Side-chain replacements in a nanobody against a Bradyrhizobium transcriptional regulator

A surface that mixes positive charges, hydroxyl groups, exposed backbone and scattered nonpolar side chains poses a twofold problem. A binder must cover the nonpolar parts while making up for the water it strips from the polar ones. The site studied here, formed by helices and loops of a transcriptional regulator from Bradyrhizobium, was of this kind, and the binder was a 117-residue nanobody. All structures and binding outcomes described here were computed, and none was measured by experiment.

Target sequence, possibly a single domain of the protein: MAADDPDFASWLPVIGKSLAYLCMADAIKHDPDRFKETLPRVDFLEALGLSHEDASKAAGSTPGSVRVLKFNRDKKAKNGKKGSKKARASR

Starting nanobody: QVQLVESGGGLVQAGDSLRLSCAASGRTGSLVELGWFRQAPGKERERVASIDGSSGITDYADSVKGRFTISRDNAKRTLYLQMNTLKPEDTAVYYCAATDFFDVEYWGQGTQVTVSS

Backbone model:
Amino acid sequence: MAADDPDFASWLPVIGKSLAYLCMADAIKHDPDRFKETLPRVDFLEALGLSHEDASKAAGSTPGSVRVLKFNRDKKAKNGKKGSKKARASR
Amino acid sequence: QVQLVESGGGLVQAGDSLRLSCAASGRTGSLVELGWFRQAPGKERERVASIDGSSGITDYADSVKGRFTISRDNAKRTLYLQMNTLKPEDTAVYYCAATDFFDVEYWGQGTQVTVSS
């Protein structure tokens, strides 16, 4: 074992990332429709307390791509509240 | 472990097209980004194109925008680089590369592309 008695604090992020990765894999397995797209994965992981960077990676993406996706979602949601409510009211 | 194997390189003339393939094997489910890099003789390795693991968002070096297209087939676990309108300055060894969730990088052995004028 190559342990040089490392700081326990340095291991906590590794443990957290590993658990987040496993939680994401399990979530996709049991609710594949919800987690088909990237942002629902990121939202789930951020709700667990992961940073933008770690949530993006655990979702199978990159922080840069997720920033683009969030920007587009926020832009569409703003425009969609004004326009697409008219289009989707029957459902 | 992830293994990456490139194919499709060769000697072509300026203006020709060529498609590179990269077969991925092993634990590919942890990959967050895949891409193509190239290294010309006497130059540093440079990024050519990348594709995001789950979202599929792509990015390209300015020198190849509009000429090169990165794509992938998840069922075949294969990454592609379609290279159109090839120029002599595209001559390089092309590498398939990927990064996983833990920031581990994986590299292929490279495939030579030579574009004669």

Residues were numbered sequentially along each chain, without an antibody numbering scheme. Each step applied one or more replacements to the baseline, meaning the best design up to that point.

Step 1. Gly53Leu added a side chain in the binder's CDR2, where glycine had only grazed target Gly60. The variant ranked far worse than the starting design. It could not be placed reliably on the target, possibly because leucine crowded the target backbone or disfavored a loop shape open to glycine.

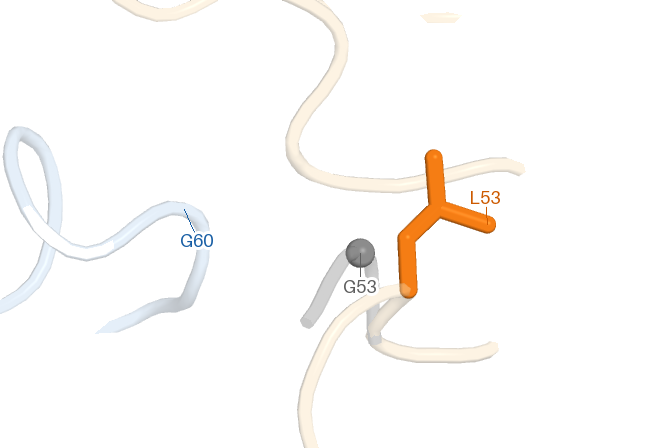
Gly53Leu is shown near target Gly60, with the old residue in gray, the new one in orange and the target in blue. The close-ups each come from a single predicted structure, whose polar contacts are dashed; some don't hold up in repeat predictions, and the text doesn't count them.

Step 2. Ser54Ala/Asp103Ile altered CDR2 and CDR3. Binder Ser54 had hydrogen-bonded to target Thr38 and the backbone of Ala59 and Gly60, while binder Asp103 had formed a salt bridge with target Lys57. The pair ranked far worse. No dependable binding geometry emerged, and losing the hydroxyl, the charge or both could have been responsible.

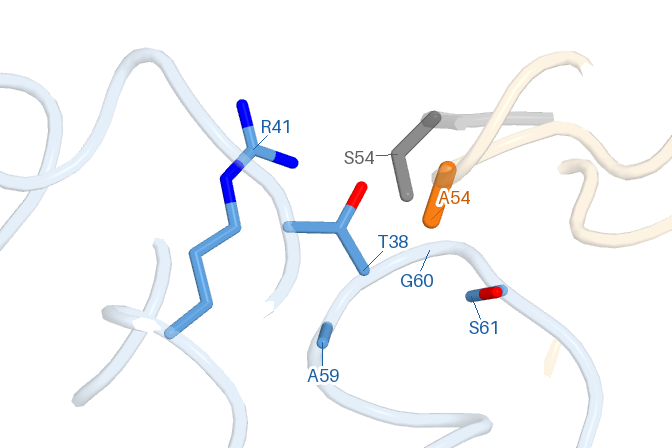
Ser54Ala is overlaid on the baseline pose beside target Thr38, Arg41, Ala59, Gly60 and Ser61.

Step 3. Val32Ala shortened a CDR1 side chain that lay against target Lys57, Gly60 and Ser61. This design ranked far worse. Its position on the target became uncertain, suggesting that alanine was too small to cover the patch.

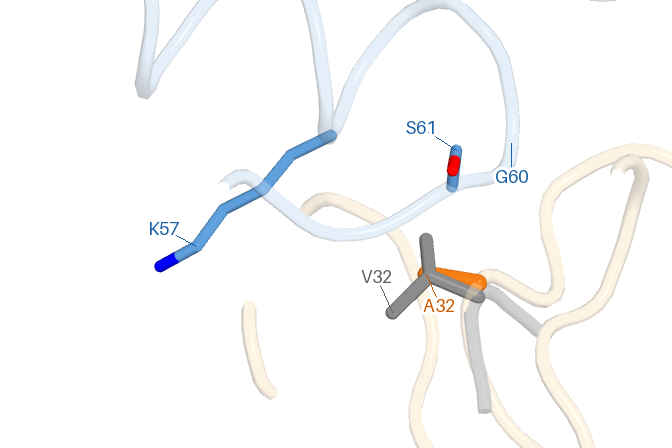
Val32Ala is shown with target Lys57, Gly60 and Ser61.

Step 4. Ser30Gly/Ile57Phe changed a CDR1 serine touching target Tyr21 and a CDR2 isoleucine resting on target Ser65, Val68 and Leu69. The result ranked worse than the baseline and gave no well-defined complex. The rigid ring may have fitted that helix poorly, although the replacements were not tested separately.

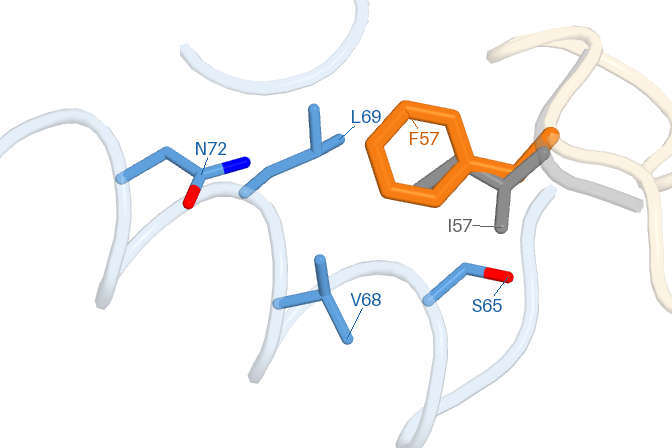
Ile57Phe is shown beside target Ser65, Val68, Leu69 and Asn72.

Step 5. Glu33Lys reversed the charge of a CDR1 residue in contact with target Thr62. The variant ranked far worse, with no convincing placement. That contact alone did not explain the result, though added positive charge may have been unwelcome near a target rich in lysine and arginine.

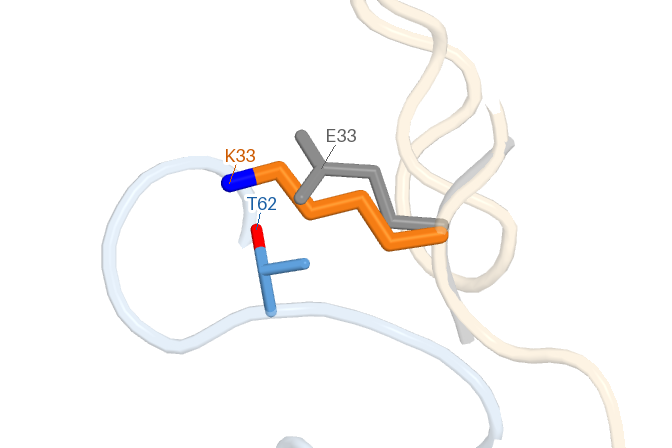
Glu33Lys is overlaid on the baseline pose next to target Thr62.

Step 6. Val32Ile lengthened the binder side chain lying against target Lys57, Gly60 and Ser61. It ranked better and became the baseline. Isoleucine kept the same partners and probably filled the space more fully while preserving valine's branching at the beta carbon. Elsewhere, binder Ser54 settled against target Thr38 but lost a hydrogen bond to the Gly60 backbone, binder Phe102 reached target Val14, and binder Phe101 left target Ala58.

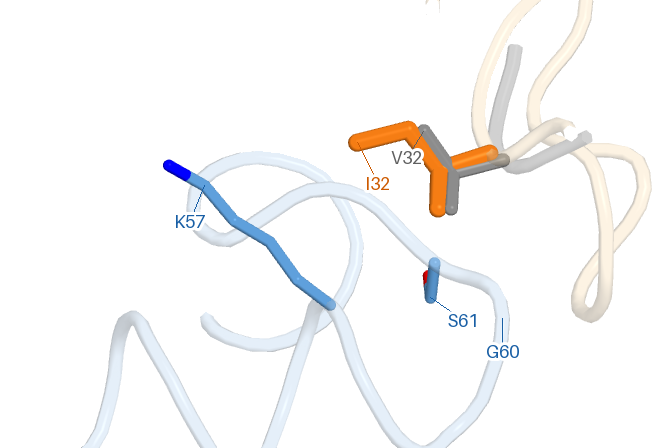
Val32Ile is shown with target Lys57, Gly60 and Ser61.

Step 7. Phe101Glu put an acid in place of a CDR3 ring that contacted target Lys17, Tyr21 and Lys57. Against the new baseline it ranked far worse, and the model settled on no clear arrangement. Despite its lysines, this patch apparently favored a ring, which could lie along their hydrocarbon stems and the tyrosine.

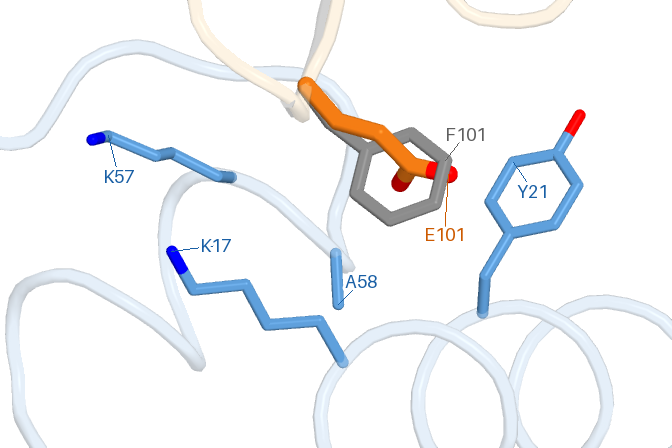
Phe101Glu is overlaid on the baseline pose among target Lys17, Tyr21, Lys57 and Ala58.

Step 8. Ser30Tyr enlarged a binder residue that now only brushed target Tyr21. The design ranked about the same, so the baseline was kept. The new ring rested on Tyr21, and binder Ile32 reached target Thr62, but these added contacts brought no evident predicted benefit.

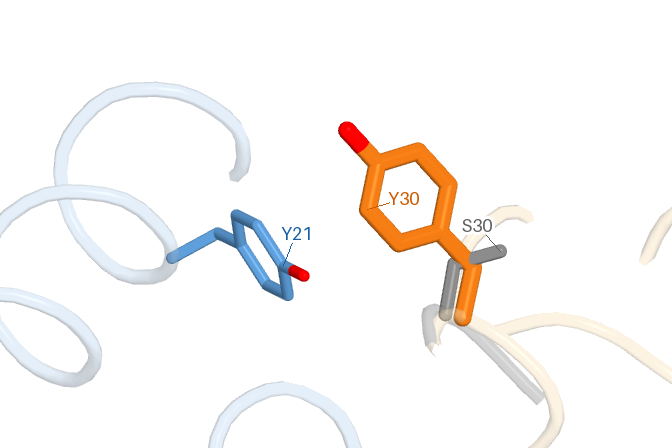
Ser30Tyr is shown beside target Tyr21.

Step 9. Glu33Tyr/Asp103Gln neutralized the binder acids that touched target Thr62 and paired with target Lys57, respectively. Together they ranked far worse. The complex was poorly defined, plausibly through loss of the salt bridge or the bulk of tyrosine, but the effects could not be separated.

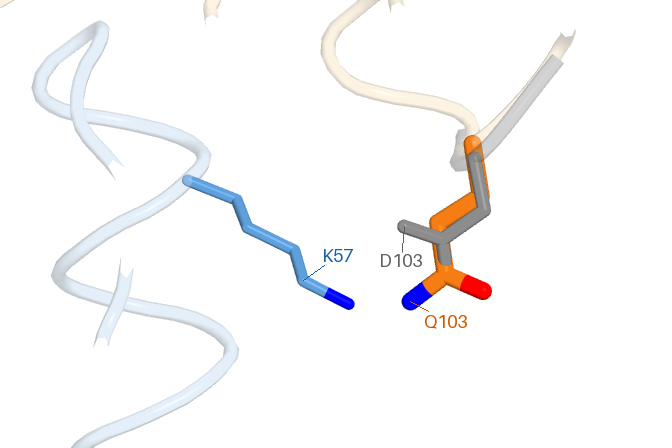
Asp103Gln is overlaid on the baseline pose near target Lys57.

Step 10. Ile32Val/Leu34Val restored valine against target Lys57, Gly60 and Ser61 and shortened a CDR1 leucine with no persistent target contact. The combination ranked worse. Binder Val32 kept those partners, and Val34 stayed out of the interface. Binder Ser54 gained hydrogen bonds to the target backbone but sat less closely on Thr38, and binder Phe102 withdrew from target Val14 and Lys17. Undoing step 6 was a likely cause, though position 34 may have contributed.

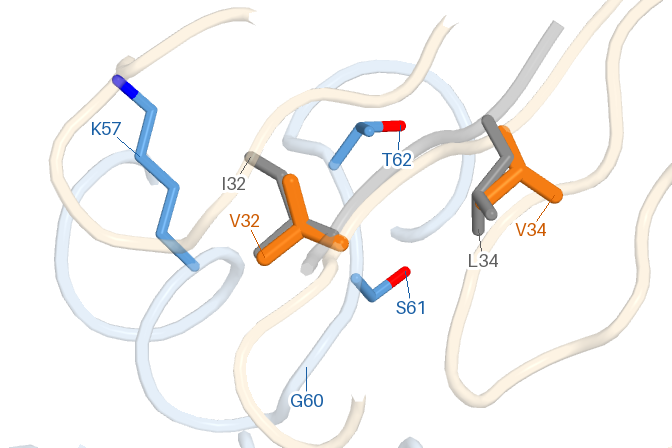
Ile32Val/Leu34Val is shown with target Lys57, Gly60, Ser61 and Thr62.

Step 11. Ile32Phe/Phe101Tyr placed a ring at the position facing target Lys57, Gly60 and Ser61, and added a hydroxyl to the ring facing target Lys17, Tyr21 and Lys57. This variant ranked worse. Binder Phe32 extended to target Thr62, while binder Tyr101 touched target Ala58 and hydrogen-bonded to the Lys17 backbone. CDR2 also gained hydrogen bonds to the target backbone. However, close contact was lost between binder Ser54 and target Thr38, and between binder Phe102 and target Val14 and Lys17, so the added bulk may have shifted the overall fit.

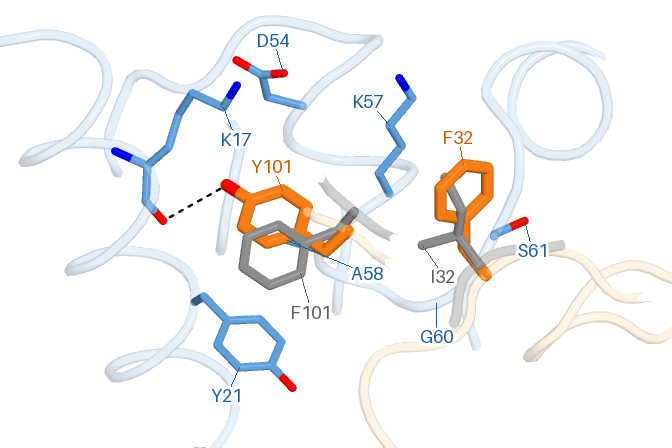
Ile32Phe/Phe101Tyr is shown with target residues including Lys17, Tyr21, Lys57, Ala58 and Gly60.

Step 12. Ser54Asp introduced a charge where the binder's serine hydrogen-bonded to target Thr38 and, backbone to backbone, to target Gly60. The replacement ranked far worse and left the binding mode unresolved. Unlike serine, aspartate has no side-chain hydrogen-bond donor, and its charge may have been poorly tolerated beside backbone carbonyls.

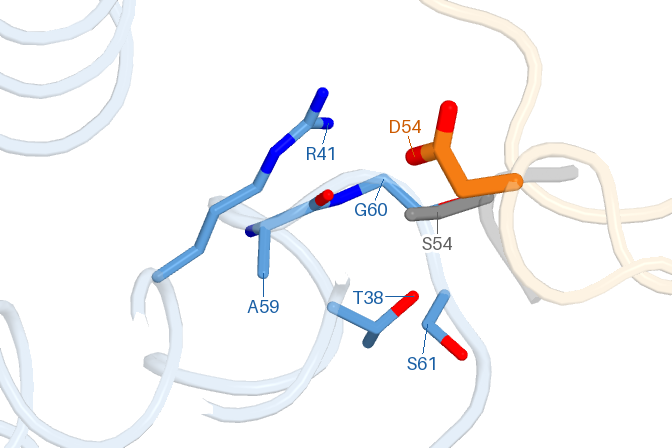
Ser54Asp is overlaid on the baseline pose beside target Thr38, Arg41, Ala59, Gly60 and Ser61.

Step 13. Ile32Gln put an amide at the binder position covering target Lys57, Gly60 and Ser61. It ranked far worse. No reliable complex was predicted, perhaps because a flexible polar chain could not substitute for a compact nonpolar one.

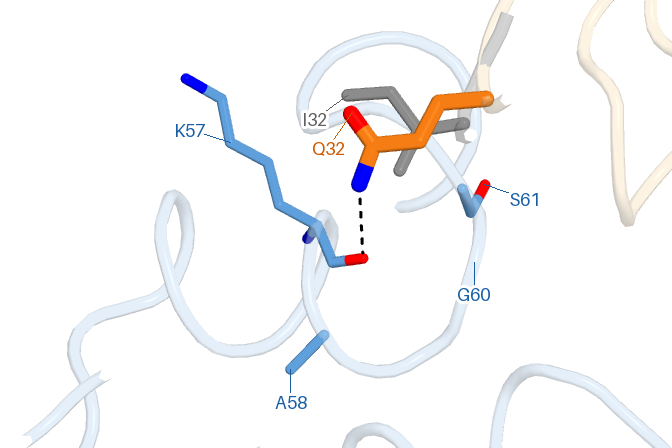
Ile32Gln is shown with target Lys57, Ala58, Gly60 and Ser61.

Step 14. Ile32Leu/Asp103Glu moved the branch point of the side chain on target Lys57, Gly60 and Ser61 and lengthened the acid paired with Lys57. Although chemically conservative, the pair ranked far worse and had no trustworthy placement. Exact shape therefore seemed to matter at one or both positions.

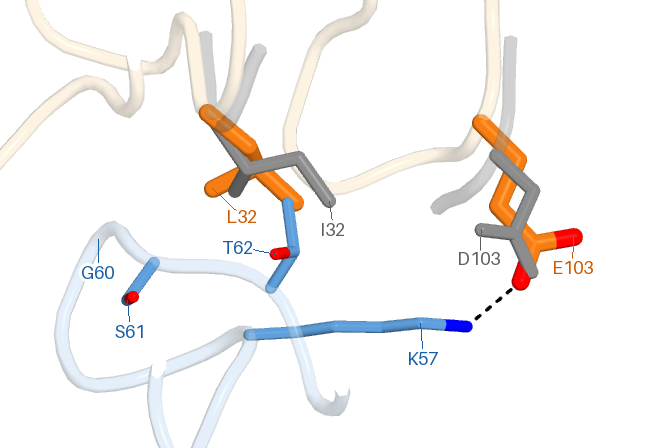
Ile32Leu/Asp103Glu is shown with target Lys57, Gly60, Ser61 and Thr62.

Step 15. Ser54Asn exchanged the hydroxyl for an amide on the binder residue bonded to target Thr38 and Gly60. This design ranked better and was carried forward. Asparagine kept those hydrogen bonds and added one to target Arg41, while the backbone of binder Ser55 bonded to target Ser61. The contrast with the similarly sized aspartate suggested a preference for a neutral group able both to donate and to accept.

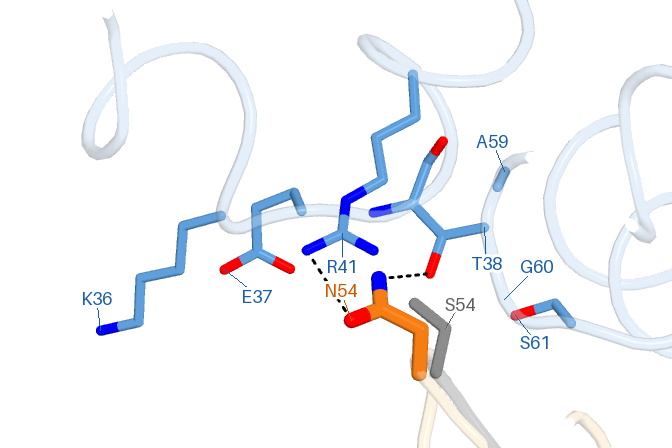
Ser54Asn is shown with target residues including Thr38, Arg41, Gly60 and Ser61.

Step 16. Ser30Gly/Phe102Met changed binder residues in marginal contact with target Tyr21 and Ser18, respectively. The pair ranked better, and both replacements were retained. Binder Gly30 still only skimmed Tyr21, whereas binder Met102 lay against target Val14 and Lys17. Binder Ile32 gained contact with target Thr62, and binder Phe101 lost contact with Lys17. Flexible methionine may have followed the helix surface more closely, but neither replacement was tested alone.

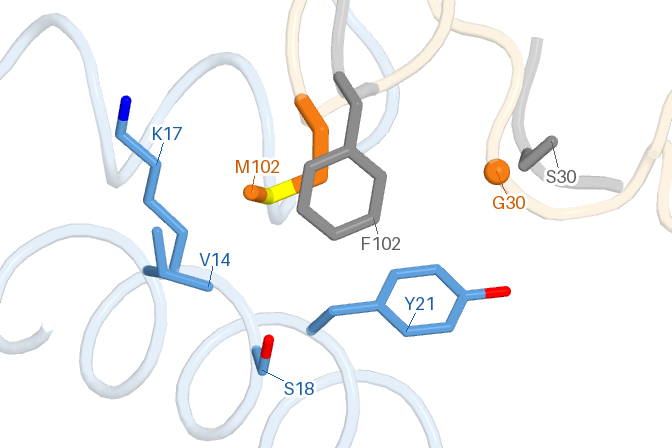
Ser30Gly/Phe102Met is shown with target Val14, Lys17, Ser18 and Tyr21.

The best design overall carried Ser30Gly/Val32Ile/Ser54Asn/Phe102Met. It ranked far better than the starting nanobody, and its interface was predicted with confidence.

Final nanobody: QVQLVESGGGLVQAGDSLRLSCAASGRTGGLIELGWFRQAPGKERERVASIDGNSGITDYADSVKGRFTISRDNAKRTLYLQMNTLKPEDTAVYYCAATDFMDVEYWGQGTQVTVSS

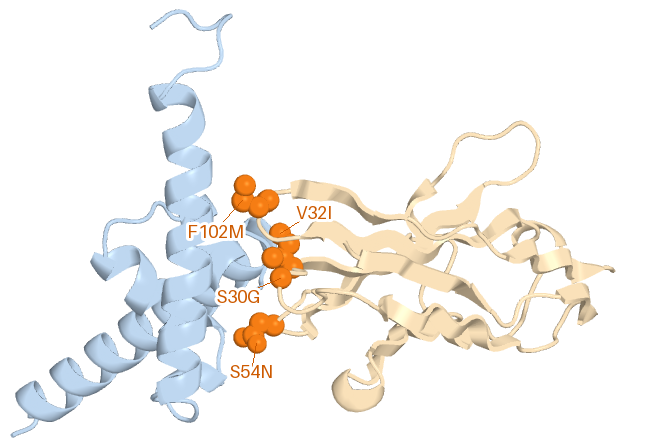
The whole final complex is shown with the target in pale blue, the binder in pale orange and the side chains that differ from the start as orange spheres.

For this target, the predictions favored a close fit around its Gly60 to Thr62 loop. Binder position 32 did best with a beta-branched nonpolar side chain, isoleucine ahead of valine, and position 54 with a neutral amide reaching target Thr38 and Arg41. Binder Asp52, which hydrogen-bonded to target Ser61, Thr62 and Ser65, and binder Ser55, whose backbone bonded to target Thr38 and Ser61, were never varied.

On the target's helices, the favored design placed an aromatic Phe101 against Tyr21 and Lys57. It also had aliphatic Ile57 on target Ser65 and Leu69, flexible Met102 on target Val14 and Lys17, and the short acid Asp103 paired with target Lys57, although these three preferences rested on combined replacements. Binder position 30 appeared tolerant.

The predictions argued against leucine in place of binder Gly53, alanine or glutamine at 32, lysine in place of Glu33, and acids at 54 or 101. They favored matching local shape and hydrogen bonding over simply adding contacts or placing negative charge near the target's basic residues.